# Side-chain preferences of a minibinder against a Panagrolaimus SCP domain-containing protein

The starting design is a 73-residue minibinder that lays its first strand alongside a strand of its target, an SCP domain-containing protein from Panagrolaimus. All structures and effects on binding here are computational judgements of a modelled interface, not measurements.

Target sequence: MNSNEIENYRREQLDAINYYRQLHGVPSLLLDNKITRDAQAWADHLARIGQLVHSNTNYGENLASGYPLSHVNPATLWYSGVSRINFSNVERSTDCLHFTQIVWKSSKKIGIGISRSSNTGKYYIVANFDPAGNMRGSFAENVPSPLNTNF

Starting design: MTFPPGFSFLAASRSPDYIEPPIEIRFDEDGELHVESDGEQAFLYFFDDDGRLWRVRYDRTVDPPSHTLERLR

Here is the predicted structure of the unmutated complex.
């Protein structure tokens, strides 16, 4: 990917995530340059090794990979777990941590990296959130139900 | 379900308190689903080309490891 394609992808994912956050009445995230450099470096690493592993950072970290790029829409796929959430007991929704992270109210900044493996053609996407979401005991206050319940 | 060979998607999250291990799926040229994960259990949600929602569940607490593909909508 060239740098223009990467920047367009970051903006599209940021806008999608912030749209979903708006549906839940939580503030928009700000795209942060340092967090983005960290996310991009990790995405480049994942593309080189061809494996999906979490970094050793303290960010909240969502990962995605796939091919072709048209099927790698991580914001939408991460959000799709919303239909599985029991909003009366969100902490028990451990199979949807990727969803709860993207709408986590107290997260303020995001960084987004994307890299394509030259060997396999797969794309690797890293979204890092600061402060991290998915903190035990804090789900109810950070994962409000959608303002419009039509799904 | 129609996806090109090598299609995969990972939905995973890590925080100081919780680790959702990465899970990768791939559909090969014969249409067979392949699942890889470092975790004992893992989940992945995705939409197919028709807009149907699916879940892959991976479980290696059993021998041999198992996975299921379930349409949710």
């Amino acid at each position: 990917m060239n740098s223009n394609e990467i920047e367009n992808y970051r903006r599209e994912q940021l806008d999608a995530i912030n749209y979903y956050r708006q549906l839940h009445g939580v503030p928009s995230l700000l795209l942060d340059n340092k967090i983005t450099r960290d996310a991009q470096a990790w995405a480049d690493h994942l593309a080189r090794i061809g494996q999906l592993v979490h970094s050793n950072t303290n960010y909240g970290e969502n990962l995605a990979s796939g091919y072709p790029l048209s099927h790698v829409n991580p914001a939408t796929l991460w959000y799709s777990g919303v239909s599985r959430i029991n909003f009366s007991n969100v902490e028990r929704s451990t199979d949807c941590l990727h969803f709860t992270q993207i709408v986590w109210k107290s997260s303020k900044k995001i960084g987004i990296g994307i890299s394509r493996s030259s060997n396999t053609g797969k794309y690797y996407i890293v979204a890092n959130f600061d402060p991290a979401g998915n903190m035990r005991g804090s789900f109810a206050e950070n994962v409000p139900s959608p303002l419009n319940t039509n799904f | 379900m129609t996806f090109p060979p090598g299609f995969s998607f990972l939905a995973a999250s890590r925080s100081p308190d919780y680790i959702e291990p990465p899970i990768e799926i791939r559909f090969d040229e014969d249409g067979e689903l392949h699942v890889e994960s470092d975790g004992e259990q893992a989940f992945l949600y995705f939409f197919d080309d028709d807009g149907r929602l699916w879940r892959v569940r991976y479980d290696r607490t059993v021998d041999p490891p198992s996975h299921t593909l379930e349409r949710l909508r």

Binder strand 1 pairs through its backbone with target E61, L63 and S65. The following loop and strand 2 reach target L97, H98, M135 and R136, while strand 5 lies against the helical surface bearing target T76, S80 and R84. Each step modifies the working design, the best variant so far, and its substitutions are carried forward only if predicted binding improves.

## Strand 1 and the adjoining loop

Step 1 combines A12V and E20V. Binder A12 pairs with the backbone of target L63, while E20 touches target L97 and hydrogen-bonds to H98. Predicted affinity falls. The variant has no reliable pose; losing the glutamate's hydrogen bond may contribute, but the two effects cannot be separated.

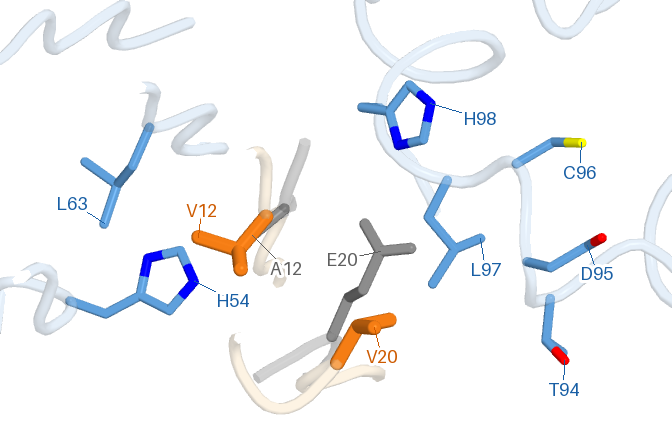
A12V and E20V near target L63, L97 and H98, with old side chains gray, new ones orange and target residues blue. In every panel, a dashed line is a polar contact in that particular model; only those that persist from model to model count as bonds in the text.

Step 2 introduces F3N, S13F and F47Y. Binder F3 has no stable partner, S13 hydrogen-bonds to target N62 beside L97 and H98, and F47 rests on target T76, L77 and S80. The set is predicted to diminish binding, and the binder cannot be placed with confidence. Phenylalanine may be too large for the serine's site.

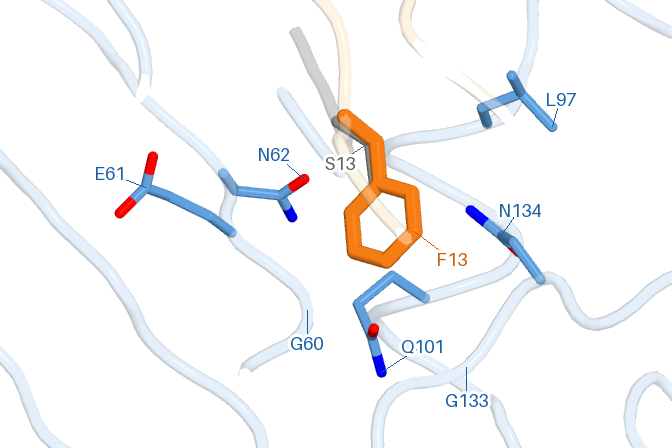
S13F among target N62, L97 and Q101.

In step 3, P16Y replaces a loop proline lying against target A132 and M135. Predicted affinity drops. Without a dependable pose the cause is uncertain, though proline's restricted backbone plausibly helps shape the turn.

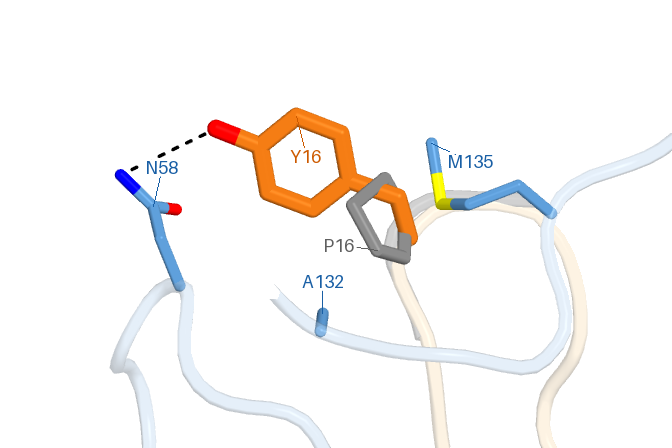
P16Y beside target N58, A132 and M135.

Step 4 pairs A12L, opposite target L63, with R55K, at an arginine that forms a salt bridge with target D95 near the like-charged R84. Predicted binding is essentially unchanged, and neither is kept. Leucine adds contact with target L52 and L63 without evident benefit, while lysine reproduces both the attraction and the possible repulsion.

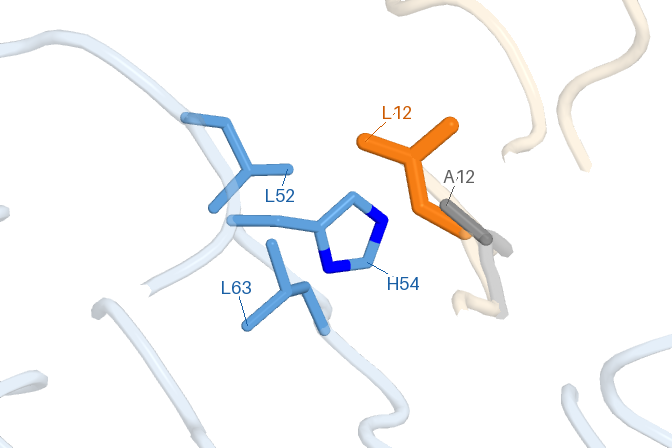
A12L beside target L52, H54 and L63.

Step 5 makes F9Q and P16V. Binder F9 contacts target A64 and L77 and pairs with S65; P16 meets target A132 and M135. Predicted affinity falls, and no trustworthy pose emerges. A polar group on a hydrophobic patch, loss of the proline, or both could be responsible.

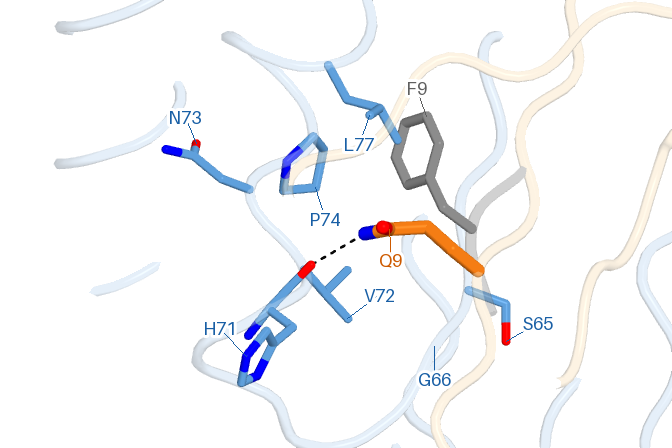
F9Q near target S65, H71, V72 and L77.

Step 6 brings L10G and A12S, where the leucine leans on target L52 and the alanine pairs with target L63. Predicted affinity rises sharply, and this becomes the working design. G10 makes a backbone hydrogen bond with target S65, while S12 nestles against target H54 and L63 and hydrogen-bonds to the histidine. Binder S8 also gains a bond to the backbone of target Y67. Less bulk and an added hydroxyl probably seat the strand better, although the credit belongs to the pair.

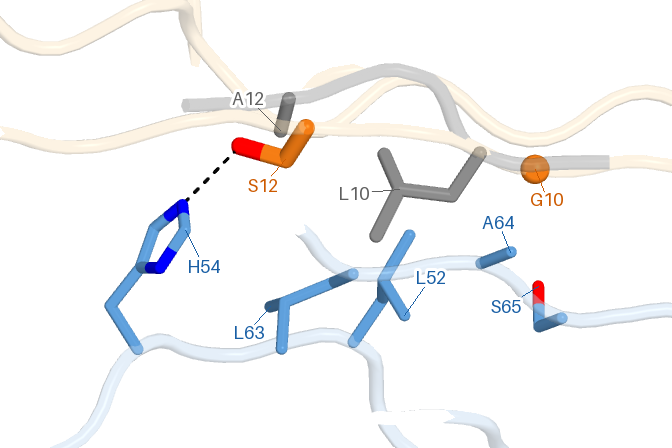
L10G and A12S opposite target L52, H54, L63 and S65.

## Charged and polar sites around the paired strands

Step 7 combines E24Q, L53Y and R55M. In the working design, E24 touches target L52, hydrogen-bonds to S65 and forms a salt bridge with K122. Binder L53 meets target S80, and R55 lies near target R84. The combination is predicted to diminish binding greatly. Q24 retains target L52 and a hydrogen bond to K122, but Y53 and M55 find no lasting partners. The lost charge pair and lost packing may both matter.

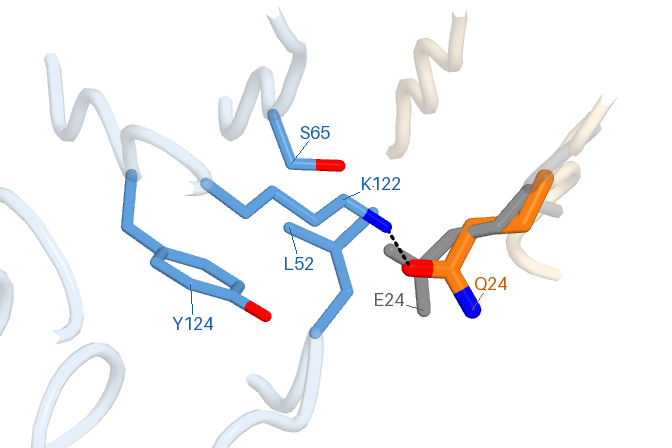
E24Q with target L52, S65 and K122.

In step 8, S8R alters a serine hydrogen-bonded to the backbone of target Y67. Predicted affinity falls. Main-chain pairing survives, but the hydroxyl's bond is gone and the arginine lies against target K122, suggesting an added cost from neighbouring positive charges.

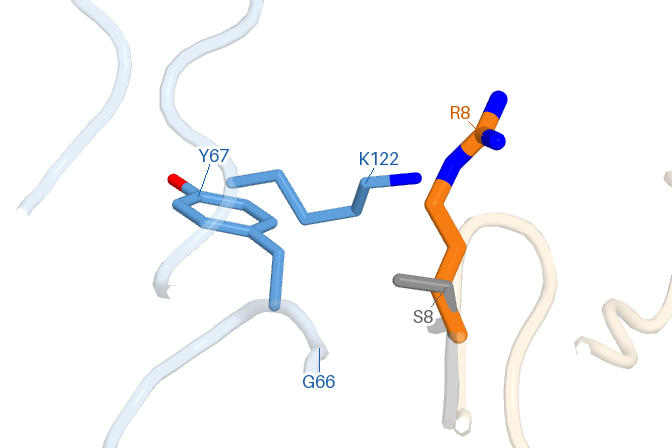
S8R beside target G66, Y67 and K122.

Step 9 makes F9L, R14L and E20D. Binder F9 now touches target H71, and E20 engages target L97 and H98. Binder R14 lies on target H54, bonds to the backbones of S55, T57 and Y59, and forms a salt bridge with E61. Predicted affinity falls steeply, leaving no credible pose. Leucine cannot supply the arginine's polar network, which is one plausible cause.

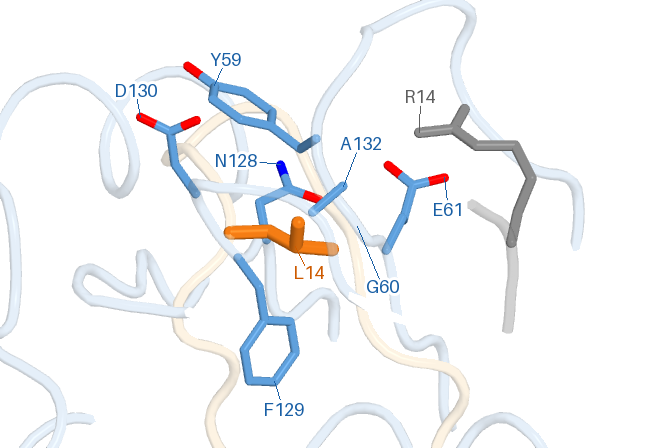
R14L, laid onto the earlier design's pose, near target Y59, G60 and E61.

Step 10 changes the same arginine with R14Y and adds F43M, at a ring touching target D95. Binding is predicted to weaken. M43 preserves that contact, and Y14 keeps target H54 and backbone pairing with E61, but loses the salt bridge and loop hydrogen bonds. Packing alone seems a poor replacement for them.

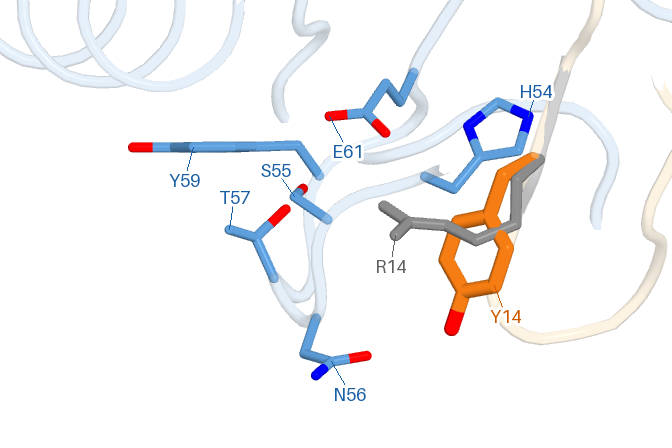
R14Y among target H54, S55, T57 and E61.

## Strand 5 and the centre of strand 1

In step 11, Y45D replaces a tyrosine that spans target S80, G81, R84, D95 and C96 and hydrogen-bonds to D95. The substitution is predicted to boost binding and joins the working design. Aspartate sits against target S80 and R84 and hydrogen-bonds to S83. A short acidic group probably suits the neighbourhood of that positive arginine.

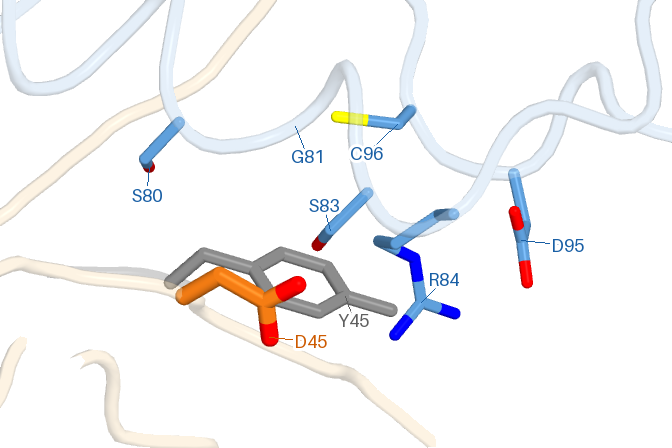
Y45D near target S80, S83, R84 and D95.

Step 12 introduces G10V, I23V and F43V. Binder G10 pairs with target S65, I23 grazes target L52, and F43 now rests on target R84. A large fall in predicted affinity follows. V43 still meets R84 and V23 loses contact, while V10 keeps its pairing and presses on target L52 and S65. Binder F7, S8 and S12 lose interactions, suggesting that bulk at position 10 unsettles the strand.

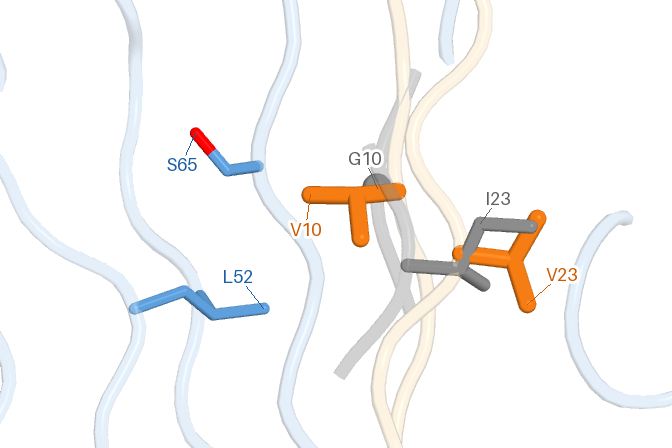
G10V and I23V beside target L52 and S65.

Step 13 makes F43T alone, at the ring lying on target R84. Predicted affinity holds level, so phenylalanine stays. Threonine also contacts R84 and adds a backbone hydrogen bond to it, implying that the ring is dispensable.

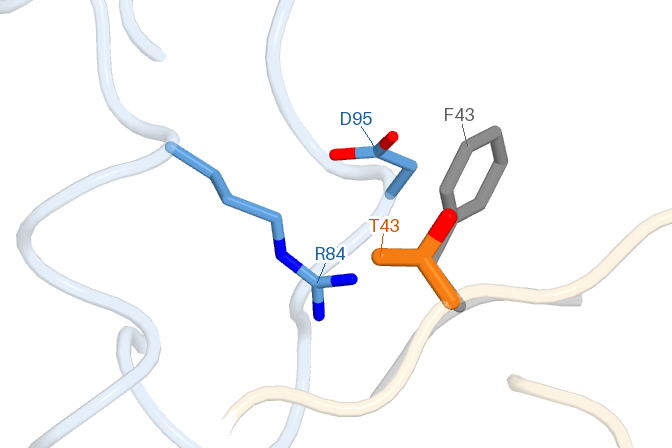
F43T with target R84 and D95.

In step 14, S13T alters a serine hydrogen-bonded to target H54, E61, N62 and L97. There is no appreciable change in predicted binding, and serine is retained. Threonine keeps the bonds to target E61 and N62, so preserving a small hydroxyl side chain may be sufficient.

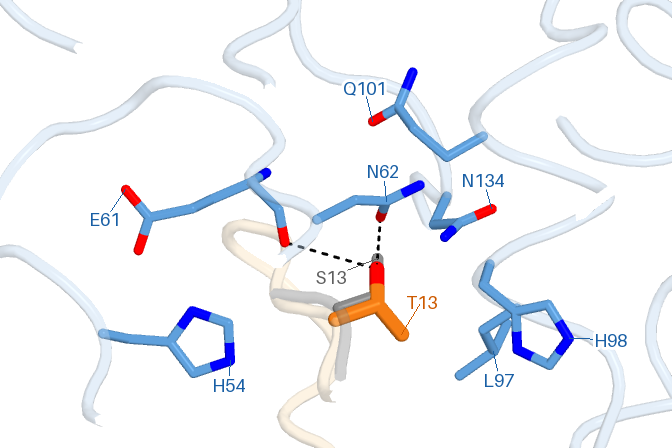
S13T among target E61, N62, L97 and H98.

Step 15 combines S12Y, I23K and D49P. Binder S12 hydrogen-bonds to target H54, I23 brushes target L52, and D49 hydrogen-bonds to target H71. Predicted affinity drops sharply, and the binder's placement becomes uncertain. Tyrosine may crowd the serine's site, but no contacts are available to confirm this.

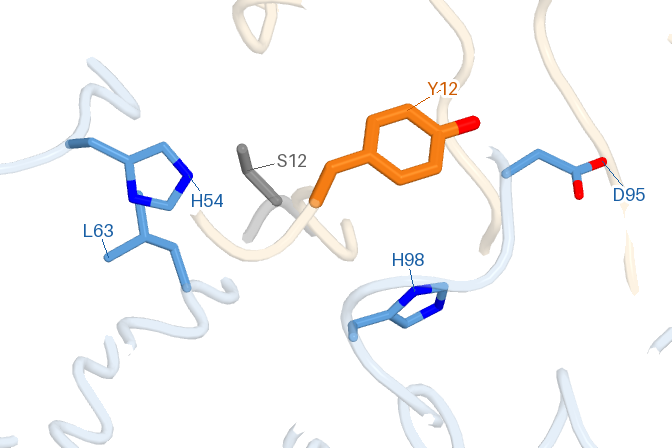
S12Y near target H54, L63 and H98.

Step 16 pairs S13K, at the serine bonded to target N62, with Y18S, at a tyrosine that hydrogen-bonds to target E91 and lies among L97, R136 and F139. Together they are predicted to diminish binding severely, with no convincing pose. Lysine may overfill its site, while serine may leave the tyrosine's site empty.

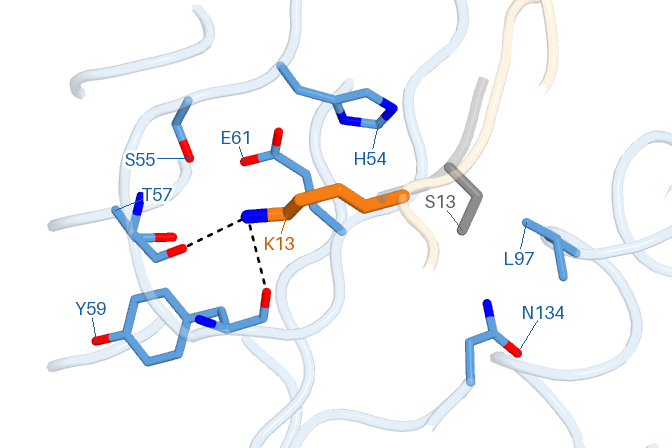
S13K among target H54, E61, L97 and N134.

## The flanks of the interface

Step 17 brings together F9L, F43T and D49P. Binder F9 and D49 both contact target H71, and F43 meets target R84. Predicted affinity rises, and all three enter the working design. L9 reaches target V72 and L77, P49 rests on target H71, and T43 stays against R84. Because F43T alone was neutral, the gain plausibly comes from nonpolar packing by L9, P49 or both. Their companion substitutions therefore look the likelier causes in steps 9 and 15.

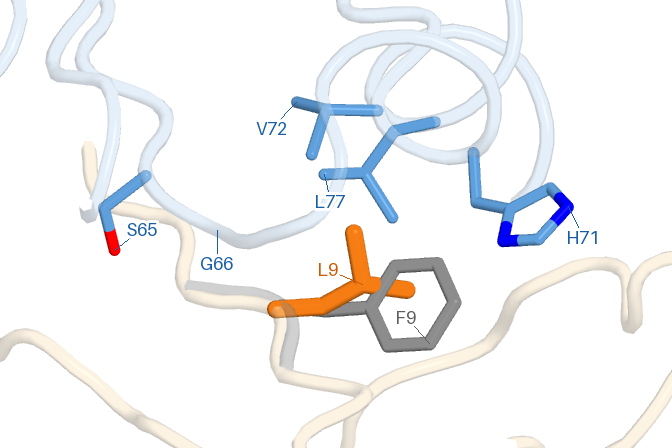
F9L beside target H71, V72 and L77.

Step 18 makes F7L, S12E and R55M. Binder F7 touches target H71, S12 engages target H54 and L63, and R55 hydrogen-bonds to target S83 while lying against R84. Predicted affinity falls steeply. L7 and E12 keep their predecessors' partners, whereas M55 loses the S83 bond and binder L9 leaves target L77. These changes do not clearly explain so large an effect.

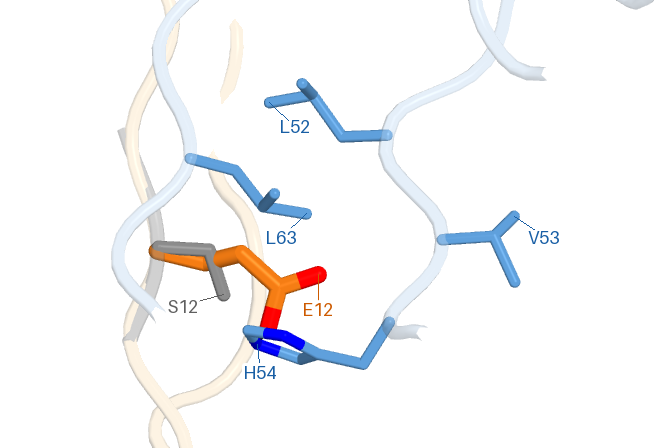
S12E near target L52, H54 and L63.

Step 19 pairs Y18I, at the tyrosine contacting target E91, L97, R136 and F139, with F47I, at a ring touching target T76. Predicted binding stays about the same, and neither is adopted. Both isoleucines preserve the packing, although the E91 hydrogen bond disappears, suggesting that hydrophobic bulk matters more than that bond.

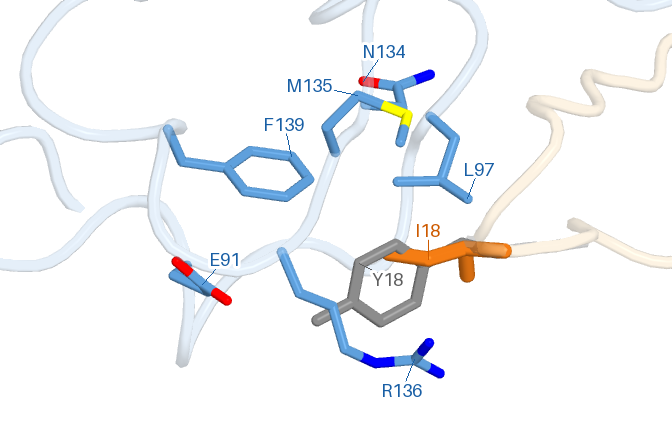
Y18I among target E91, L97, R136 and F139.

## What the target asks of a binder

The best design overall is that of step 17, carrying F9L, L10G, A12S, F43T, Y45D and D49P. Its interface is confidently modelled, and its predicted binding is far better than that of the start.

Final design: MTFPPGFSLGASSRSPDYIEPPIEIRFDEDGELHVESDGEQATLDFFDPDGRLWRVRYDRTVDPPSHTLERLR

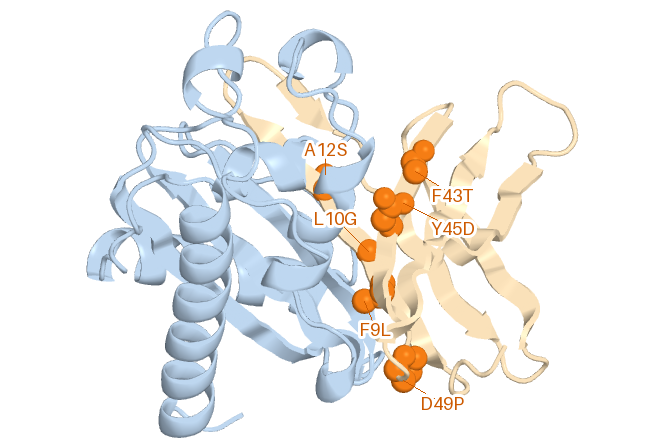
The final complex, with the target pale blue, the binder pale orange and side chains that differ from the start as orange spheres.

The predictions favor a binder strand paired closely with target E61 through Y67 and furnished with small residues: serine at 8, glycine at 10 together with serine at 12, and serine or threonine at 13. Beyond these, they favor arginine at binder position 14 for bonding to the target loop around S55, and proline at 16 in the turn.

On the flanks, the preferred binder side chains are nonpolar: leucine at 9 against target V72 and L77, proline at 49 against target H71, and hydrophobic bulk at 18 and 47, where isoleucines serve about as well as rings. Binder position 43 accepts phenylalanine or threonine. Aspartate at 45 is favored beside target R84. Keeping binder E20, E24 and a basic residue at 55 also looks prudent, though that evidence comes only from combined substitutions.

The predictions disfavor positive charge beside target K122 and replacement of binder P16. With less certainty, they also argue against large side chains at binder position 13, valine at 10, tyrosine or glutamate at 12, and polar replacements that give up the packing at 9 or 18.